The target is a DUF2225 domain-containing protein from Bacillota; the sequence shown may be only one domain of it.

Target sequence: MDFLYDNSMGCLFCIKTFKTKKPRLSRLPVRARDTDFYLRYEYVNPYVYEAVVCPHCAMAFTDKFAPLSDRSRAILQDSYIKQAQQEDFSGPRSLEQGIRSLKLALICASLISESPPVFTGLCMRIAWLNRELGNQAEELQFLKRAYDAYAYIYSEVRFDEFKISESNLLHMLAELSCRLNEPDRARKWFGSLFMLNDQDYRFLNEARDRWLDYKETLKK

The starting design is a minibinder of 64 residues.

Starting design: MKLYYLLRMFPDPLEEVLESLPDKFSRKAIKKILKAYRRVIEEHEKNYKKREKNGGGDFRRDRR

Folding the sequences together gives this model.
């Protein structure tokens, strides 16, 4: 069964074309969803392929990256491109290779000042793949970074600019507070979520059930 | 993007990521990348302050 295909694409930095594996999402059933919305697929983990790495210049990026400005291009050239050794990511990837590609994308995103949602997305993917590996220490490190980026988005009231609903954002802050074992933060964020004029009652019920479950763990 | 929010959101995040890839980046490479990142942060702060002085609140924030 063919769950991956070769995709030809252009590098954001050097403009050369290269081939990279992409998952056939239509052939990958979802078997479960974690409480922080990690989708667990059958057969192939598509998050492993979200970051692509140019075999020519080593730039790593996702489809969420913006086109490079002249300034960003110059910074990337002088810092990352000169320092990065080429590595082959063209074939099927292990979880470890997926994490490596996402970390390279995070380095590039930092240097080119990508938006907070790009950072949030990369951190969550790294955390989720570490959860699959059983590396709890690194998982928690990246969940904390995702929390900080989500909290920044909320504090700036930039929901529309970043295409994230206040309801989803509060749910993520609440969930991450649970996973980071910050009960005072969890209580605050769930409280804020429950006070919203929320349109999706099923989503709110899931959040309420999660809060009750988490509080039960605190009694022990 | 405001400089202090980048620093606040991701304290030492780049250094930790680079150090987790020791077979990929030497210590010298890490220092160069971190120096470039600090310069990026400084330039964002400088540009933000310049815009605030000239215009008194730009409701759209560019990355440059």

Everything said here about structure and binding is the output of computation, not of measurement, and whether any of these designs really binds is unknown.

The binder lies on the target as two helices joined by a short loop, followed by a long tail. Helix 1 runs its nonpolar side chains (L14, V17, L18) along target I107, S110 and F142, while Y5 and M9 reach target Y152. In the loop, F25 sits among target Y80, A84, L104 and I107. Helix 2 lays I33 against target S79, Q83 and L111. Charged and polar residues work around this greasy center: binder E16, D23 and E43 form salt bridges with target R145, R100 and R71.

Each round below makes its edits on the best design so far. Try to guess each outcome from the first sentences.

### Round 1: M9->L and K24->L

M9, on helix 1, packs on target D148, A149 and Y152. K24, in the loop, bonds through its side chain to the backbone of target Q85, pairs with E87 and lies on L104. In terms of binding the target, the two edits together presumably make the binder superior to the starting design, so both are carried forward. L9 keeps only D148, while L24 packs on target Q85, R100 and L104, and its backbone hydrogen-bonds to that of Q85. A plausible reason is that leucine suits the nonpolar L104 better than a charged lysine does, though the pair can't be separated.

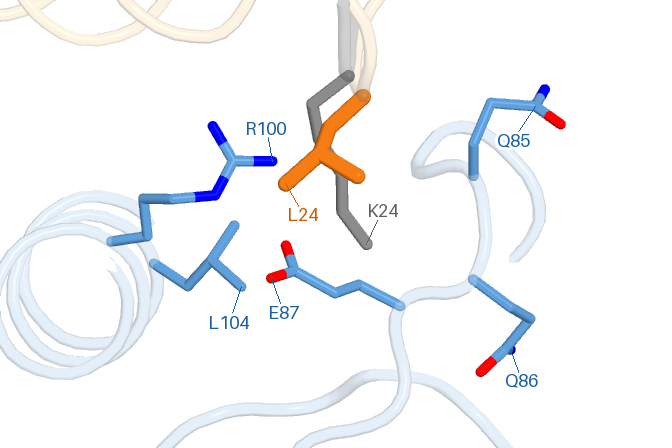
Close-up of K24->L near target Q85, E87, R100 and L104, with the old side chain in gray, the new one in orange and the target's residues in blue. Each close-up shows one of several predicted models, with close polar atoms joined by dashes; the description keeps to bonds found in a majority of the models.

### Round 2: Y4->F and I33->G

Y4, on helix 1, packs on target Y152. I33, on helix 2, packs on target Y80 and L111. This variant is annotated as strongly affinity-lowering, a prediction that leaves the best design so far unchanged. The model finds no reliable placement for it, so there are no new contacts to read. Glycine has no side chain to fill the space isoleucine held, which may be the larger loss.

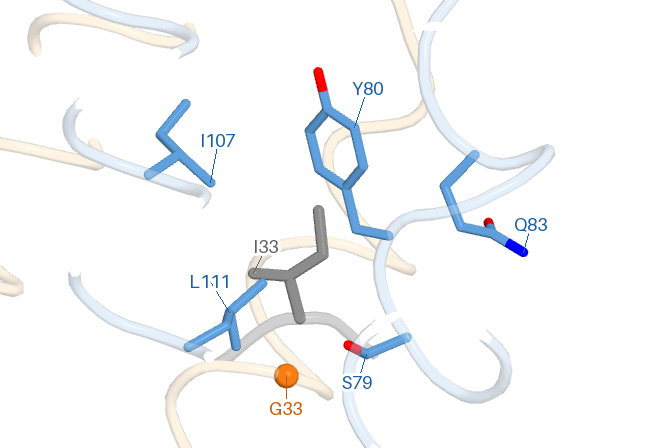
Close-up of I33->G, laid onto the earlier design's pose, with target S79, Y80, Q83, I107 and L111.

### Round 3: Y5->D and P13->T

Y5 packs on target F119, A149 and Y152, and P13 packs on target R145; both are on helix 1. Should these edits be made, recognition of the target is predicted to continue about unaltered, and the best design so far stays. D5 makes no lasting contact. T13 still packs on R145 and adds a hydrogen bond to it. That bond may help offset the lost aromatic contacts, but the pair doesn't show this directly.

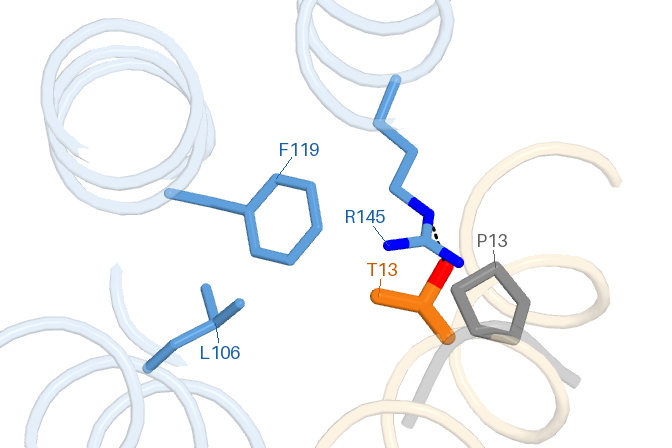
Close-up of P13->T with target L106, F119 and R145.

### Round 4: L24->N and F25->Y

These are neighbors in the loop. L24 shares a backbone hydrogen bond with target Q85 and packs on Q85, R100 and L104. F25 packs on target Y80, Q83, A84, L104 and I107. The double edit presumably makes the binder far inferior to the best design so far, which is kept. Again the model gives no trustworthy pose. Both edits add polarity where the binder meets nonpolar target residues, a likely cost, though neither edit can be blamed alone.

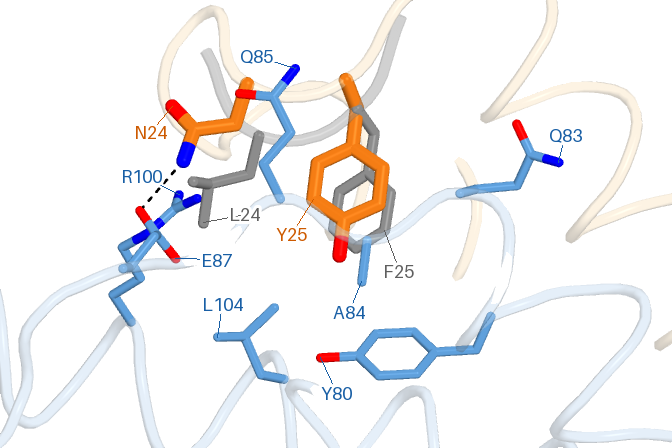
Close-up of L24->N and F25->Y with target Y80, A84, Q85, R100 and L104 among the residues drawn.

### Round 5: I33->F and R60->E

I33 packs on target Y80 and L111. R60, in the tail, has no lasting contact. The variant is annotated as strongly affinity-lowering by prediction, and it is set aside. F33 does find partners, in target S79, I107 and L111, but contacts elsewhere go: F10 leaves F119, D23 loses its salt bridge with R100, and L24 leaves R100. The larger phenylalanine probably crowds this spot.

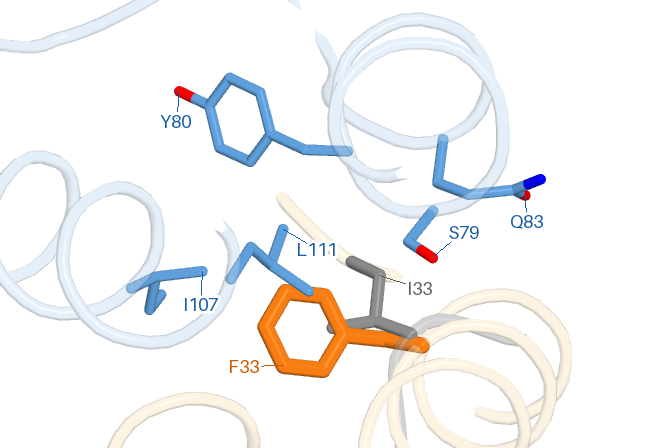
Close-up of I33->F with target S79, Y80, Q83, I107 and L111.

### Round 6: L21->N and A36->L

L21, at the start of the loop, packs on target R100 and K103. A36, on helix 2, only grazes target S79 and L111. Should both edits be made, recognition of the target is expected to deteriorate sharply; the best design so far stands. The whole pose shifts. N21 hydrogen-bonds to K103 but leaves R100, and L36 packs on D78 and S79. Meanwhile S20 loses its hydrogen bond to K103, and L24 its backbone bond to Q85. The bulkier L36 may push helix 2 out of place, but N21 could contribute too.

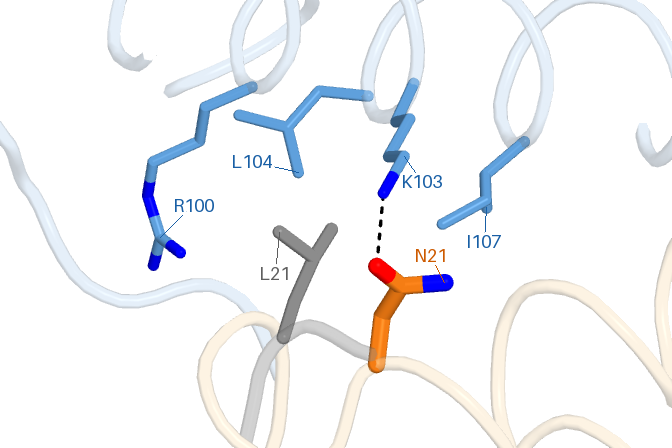
Close-up of L21->N with target R100, K103, L104 and I107.

### Round 7: Y4->F and L6->I

Y4 packs on target Y152, and L6, also on helix 1, lightly touches target S113 and F119. In terms of binding, the pair presumably leaves the binder on par with the best design so far, which doesn't change. F4 loses its steady contact, while I6 now packs on F119. One nonpolar contact may simply stand in for another.

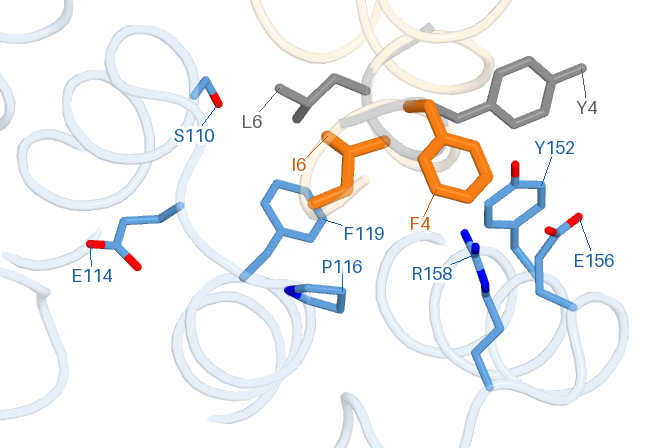
Close-up of Y4->F and L6->I with target P116, F119 and Y152 among the residues drawn.

### Round 8: D23->E and F25->Y

D23 forms a salt bridge with target R100. F25 packs on target Y80, Q83, A84, L104 and I107. This variant is annotated as strongly affinity-lowering, again a prediction, and is not kept. E23 loses the salt bridge and only brushes Q85. Y25 keeps every partner except Y80. Tyrosine's added hydroxyl probably fits poorly among nonpolar residues, but the lost charge pair may matter as much.

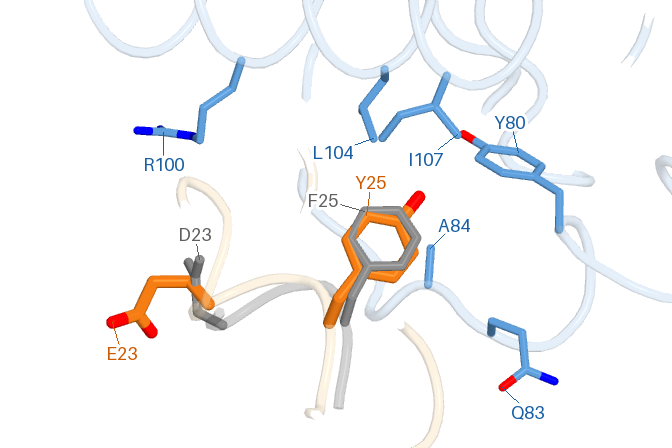
Close-up of D23->E and F25->Y with target Y80, Q83, A84, R100, L104 and I107.

### Round 9: Y4->P and H44->A

Y4 packs on target Y152. H44, on helix 2, packs on target S113 and hydrogen-bonds to it. Should these edits be made, recognition of the target is predicted to continue much as before, so the best design so far remains. P4 keeps a faint touch on Y152, and A44 has no steady contact. Both lost contacts seem to be worth little in the model.

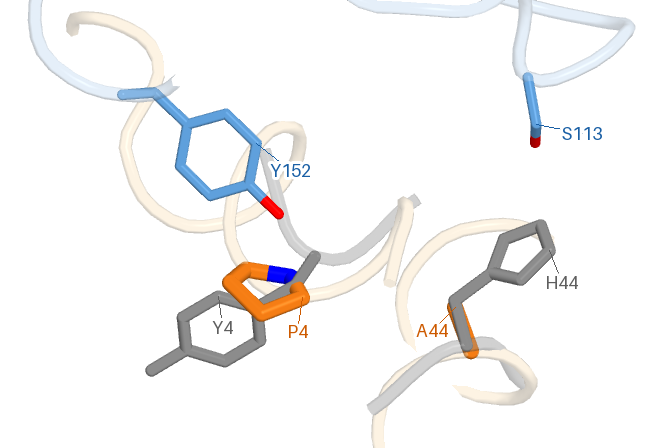
Close-up of Y4->P and H44->A with target S113 and Y152.

### Round 10: L6->Y and P13->W

L6 lightly touches target S113 and F119, and P13 packs on target R145. The two edits presumably make a binder on par with the best design so far, and neither is carried forward. Y6 packs on target A149 and Y152. W13 spreads over L106, F119, C123, F142 and R145. The contacts don't explain why so much new packing brings no predicted gain.

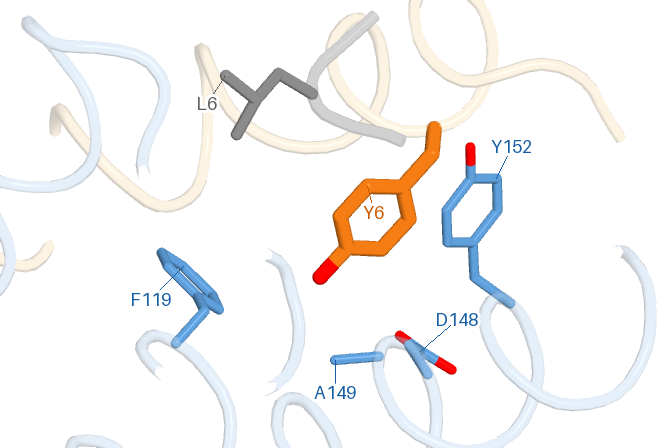
Close-up of L6->Y with target F119, D148, A149 and Y152, the old binder laid onto the new pose.

### Round 11: L21->W and I33->V

L21 packs on target R100 and K103; I33 packs on target Y80 and L111. The variant is annotated as strongly affinity-lowering by prediction, and the best design so far stays. W21 keeps its partners and adds L104, yet V33 has only weak contacts. On helix 1, E16 loses its salt bridge with R145. Valine is smaller than isoleucine and may fill its place less well, though the bulky tryptophan could also disturb the fit.

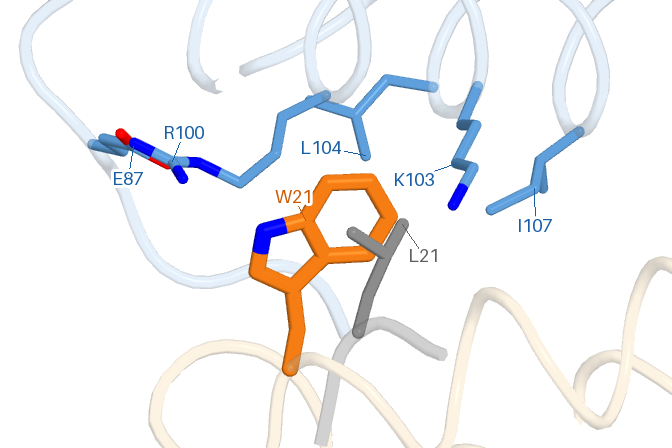
Close-up of L21->W with target E87, R100, K103, L104 and I107.

### Round 12: L6->Y and F59->P

L6 still only grazes target S113 and F119. F59, in the tail, has no steady contact. Should both edits be made, recognition of the target is predicted to improve, and both are carried forward. Y6 packs on target P116, A149 and Y152, and the backbone of P13 gains a hydrogen bond to R145. An aromatic ring probably suits this nonpolar patch. P59 touches nothing, so the contacts don't show whether it helps.

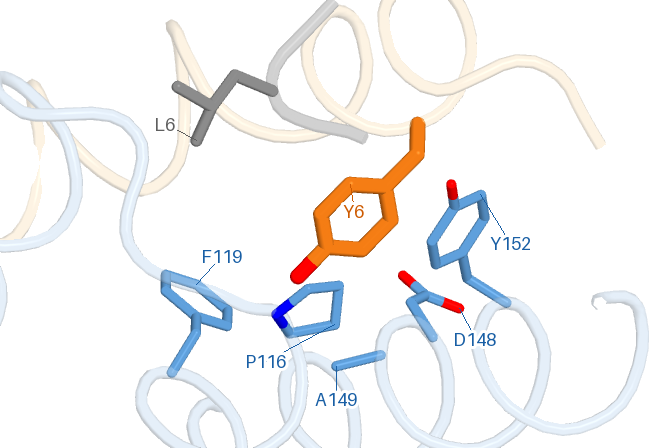
Close-up of L6->Y with target P116, F119, D148, A149 and Y152, the old binder laid onto the new pose.

### Round 13: F10->R and I33->T

F10, on helix 1, packs on target F119 and R145. I33 now packs on target L111. In terms of binding, these edits presumably make the binder inferior to the best design so far, which is kept. R10 has no steady contact, as might be expected of a positive charge near R145. T33 packs on S79 and L111 and hydrogen-bonds to the backbone of S79. The pose shifts, and Y6 loses P116 and A149.

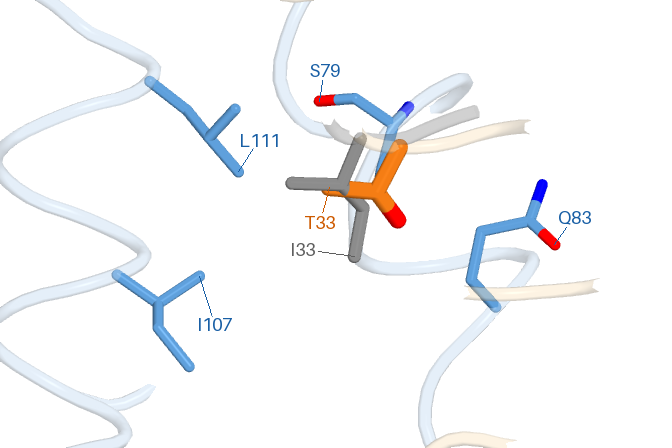
Close-up of I33->T with target S79, Q83, I107 and L111.

### Round 14: L14->I and R64->Q

L14, on helix 1, packs on target I107 and S110. R64, at the end of the tail, has no steady contact. The variant is annotated as affinity-lowering, by prediction, and is dropped. I14 keeps S110 but loses I107. Isoleucine is just as greasy as leucine, so the difference in shape is the likelier cause.

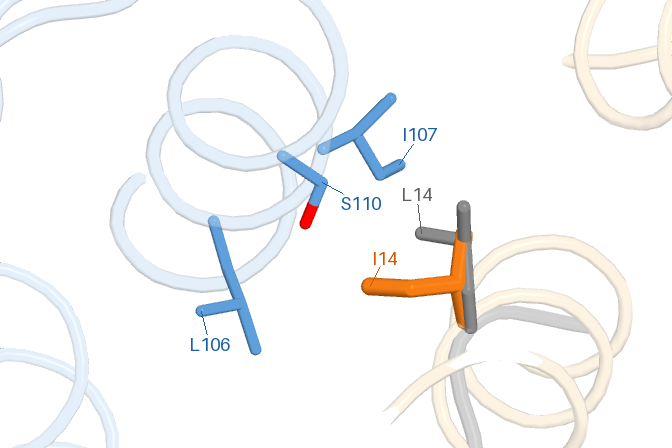
Close-up of L14->I with target L106, I107 and S110.

### Round 15: L3->F and P13->T

L3, near the start of helix 1, packs on target Y152. P13 packs on target R145 and hydrogen-bonds to it through its backbone. Should the two edits be made, recognition of the target is expected to improve, and both are carried forward. F3 moves to target S113 and P116, while T13 packs on R145 and bonds to it. The larger aromatic ring may cover more nonpolar surface, but the gain belongs to the pair.

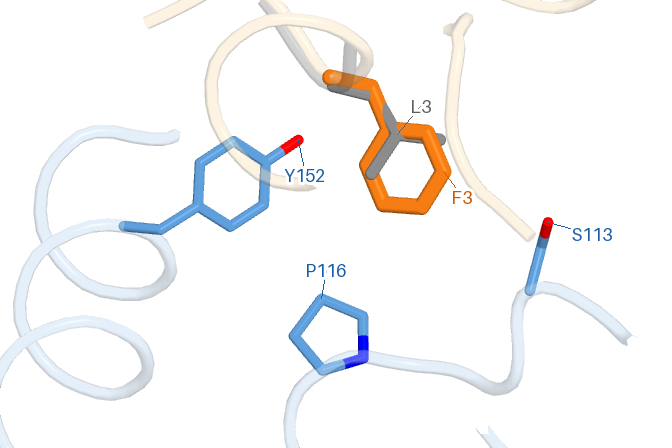
Close-up of L3->F with target S113, P116 and Y152.

### Round 16: R60->W and R61->H

R60 lightly touches target R158 and E161, and R61 has no steady contact; both are in the tail. The edits presumably leave the binder on par with the best design so far, which stays. W60 packs on target P116 and F162, while H61 touches nothing lasting. The contacts don't say why the new packing earns nothing.

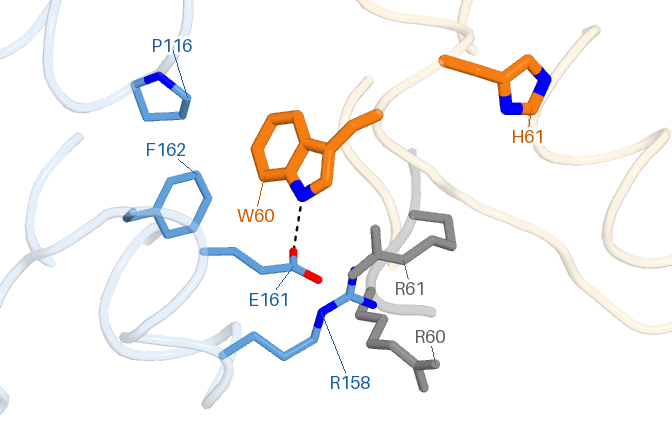
Close-up of R60->W and R61->H with target P116, R158, E161 and F162, the old binder laid onto the new pose.

### Round 17: E43->R and R61->Y

E43, on helix 2, forms a salt bridge with target R71. R61 has no steady contact. The variant is annotated as affinity-preserving, a prediction, and the best design so far is unchanged. R43 sets one positive charge near another, yet it still packs on R71. That packing may soften the repulsion. Y61 finds no partner.

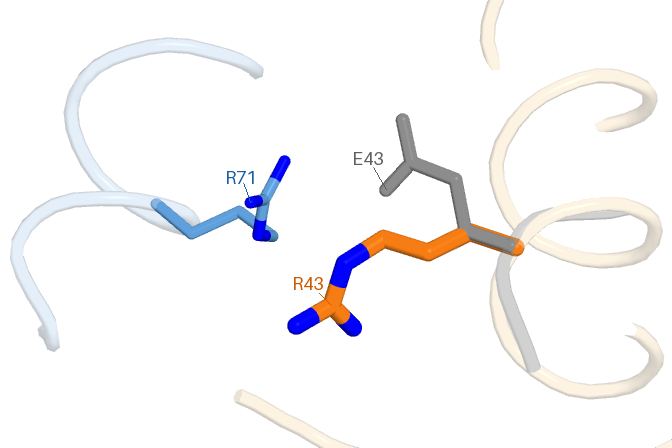
Close-up of E43->R with target R71.

### Round 18: K32->L and R63->H

K32, on helix 2, packs on target Q83 and hydrogen-bonds through its side chain to the backbone of D78. R63, in the tail, pairs with target E161 and packs on F162. Should both be edited, recognition of the target is predicted to continue about unaltered, and neither edit is kept. L32 stays on Q83 and H63 on F162. The surviving packing may be enough to make up for the lost polar bonds.

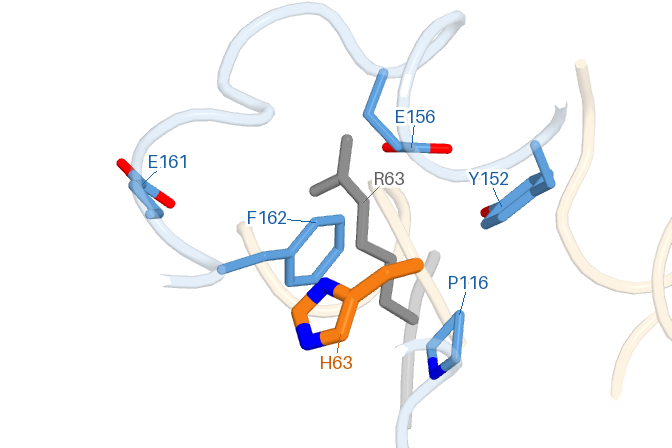
Close-up of R63->H with target P116, Y152, E156, E161 and F162.

### The final design

The best design overall is the one from Round 15. It carries L3->F, L6->Y, M9->L, P13->T, K24->L and F59->P, and is predicted to bind far better than the start.

Final design: MKFYYYLRLFPDTLEEVLESLPDLFSRKAIKKILKAYRRVIEEHEKNYKKREKNGGGDPRRDRR

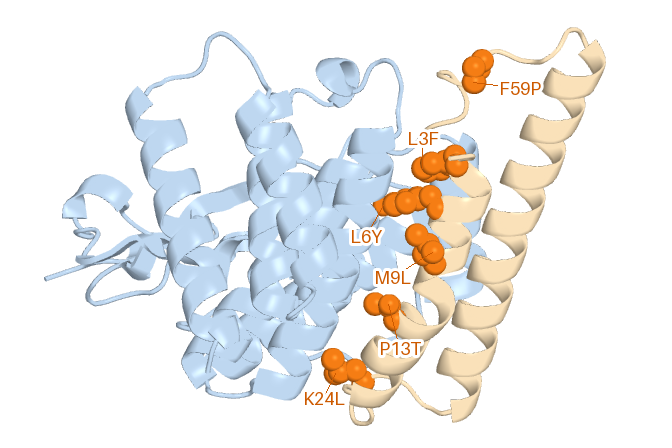
The whole final complex, with the target in pale blue, the binder in pale orange and the side chains that differ from the start as orange spheres.

### What this target wants from a binder

The predictions favor a nonpolar core with a close fit. At position 33, glycine, phenylalanine, valine and threonine all came in variants predicted to be worse, so isoleucine looks best against target L111, though each had a partner edit. F25 belongs among target Y80, A84, L104 and I107; tyrosine there fell far behind twice, each time with another loop edit. Leucine is favored at 14, against target I107 and S110. It also looks safest at 21, beside target R100, where asparagine and tryptophan both came in far weaker variants.

Near target P116, A149 and Y152, aromatic side chains at 3 and 6 appear in the improved designs, though always with partner edits. At 13, beside target R145, proline, threonine and tryptophan all seem acceptable, and threonine is in the best design.

The rim is more forgiving. Changes at 4, 32, 43, 44 and 63 left predicted binding about the same, even when a hydrogen bond or salt bridge was lost. D23 deserves more caution: its one edit, made alongside F25->Y, went badly.

What to avoid, then, is polarity in the core, side chains there that are too large or too small, and the assumption that more contacts mean stronger predicted binding.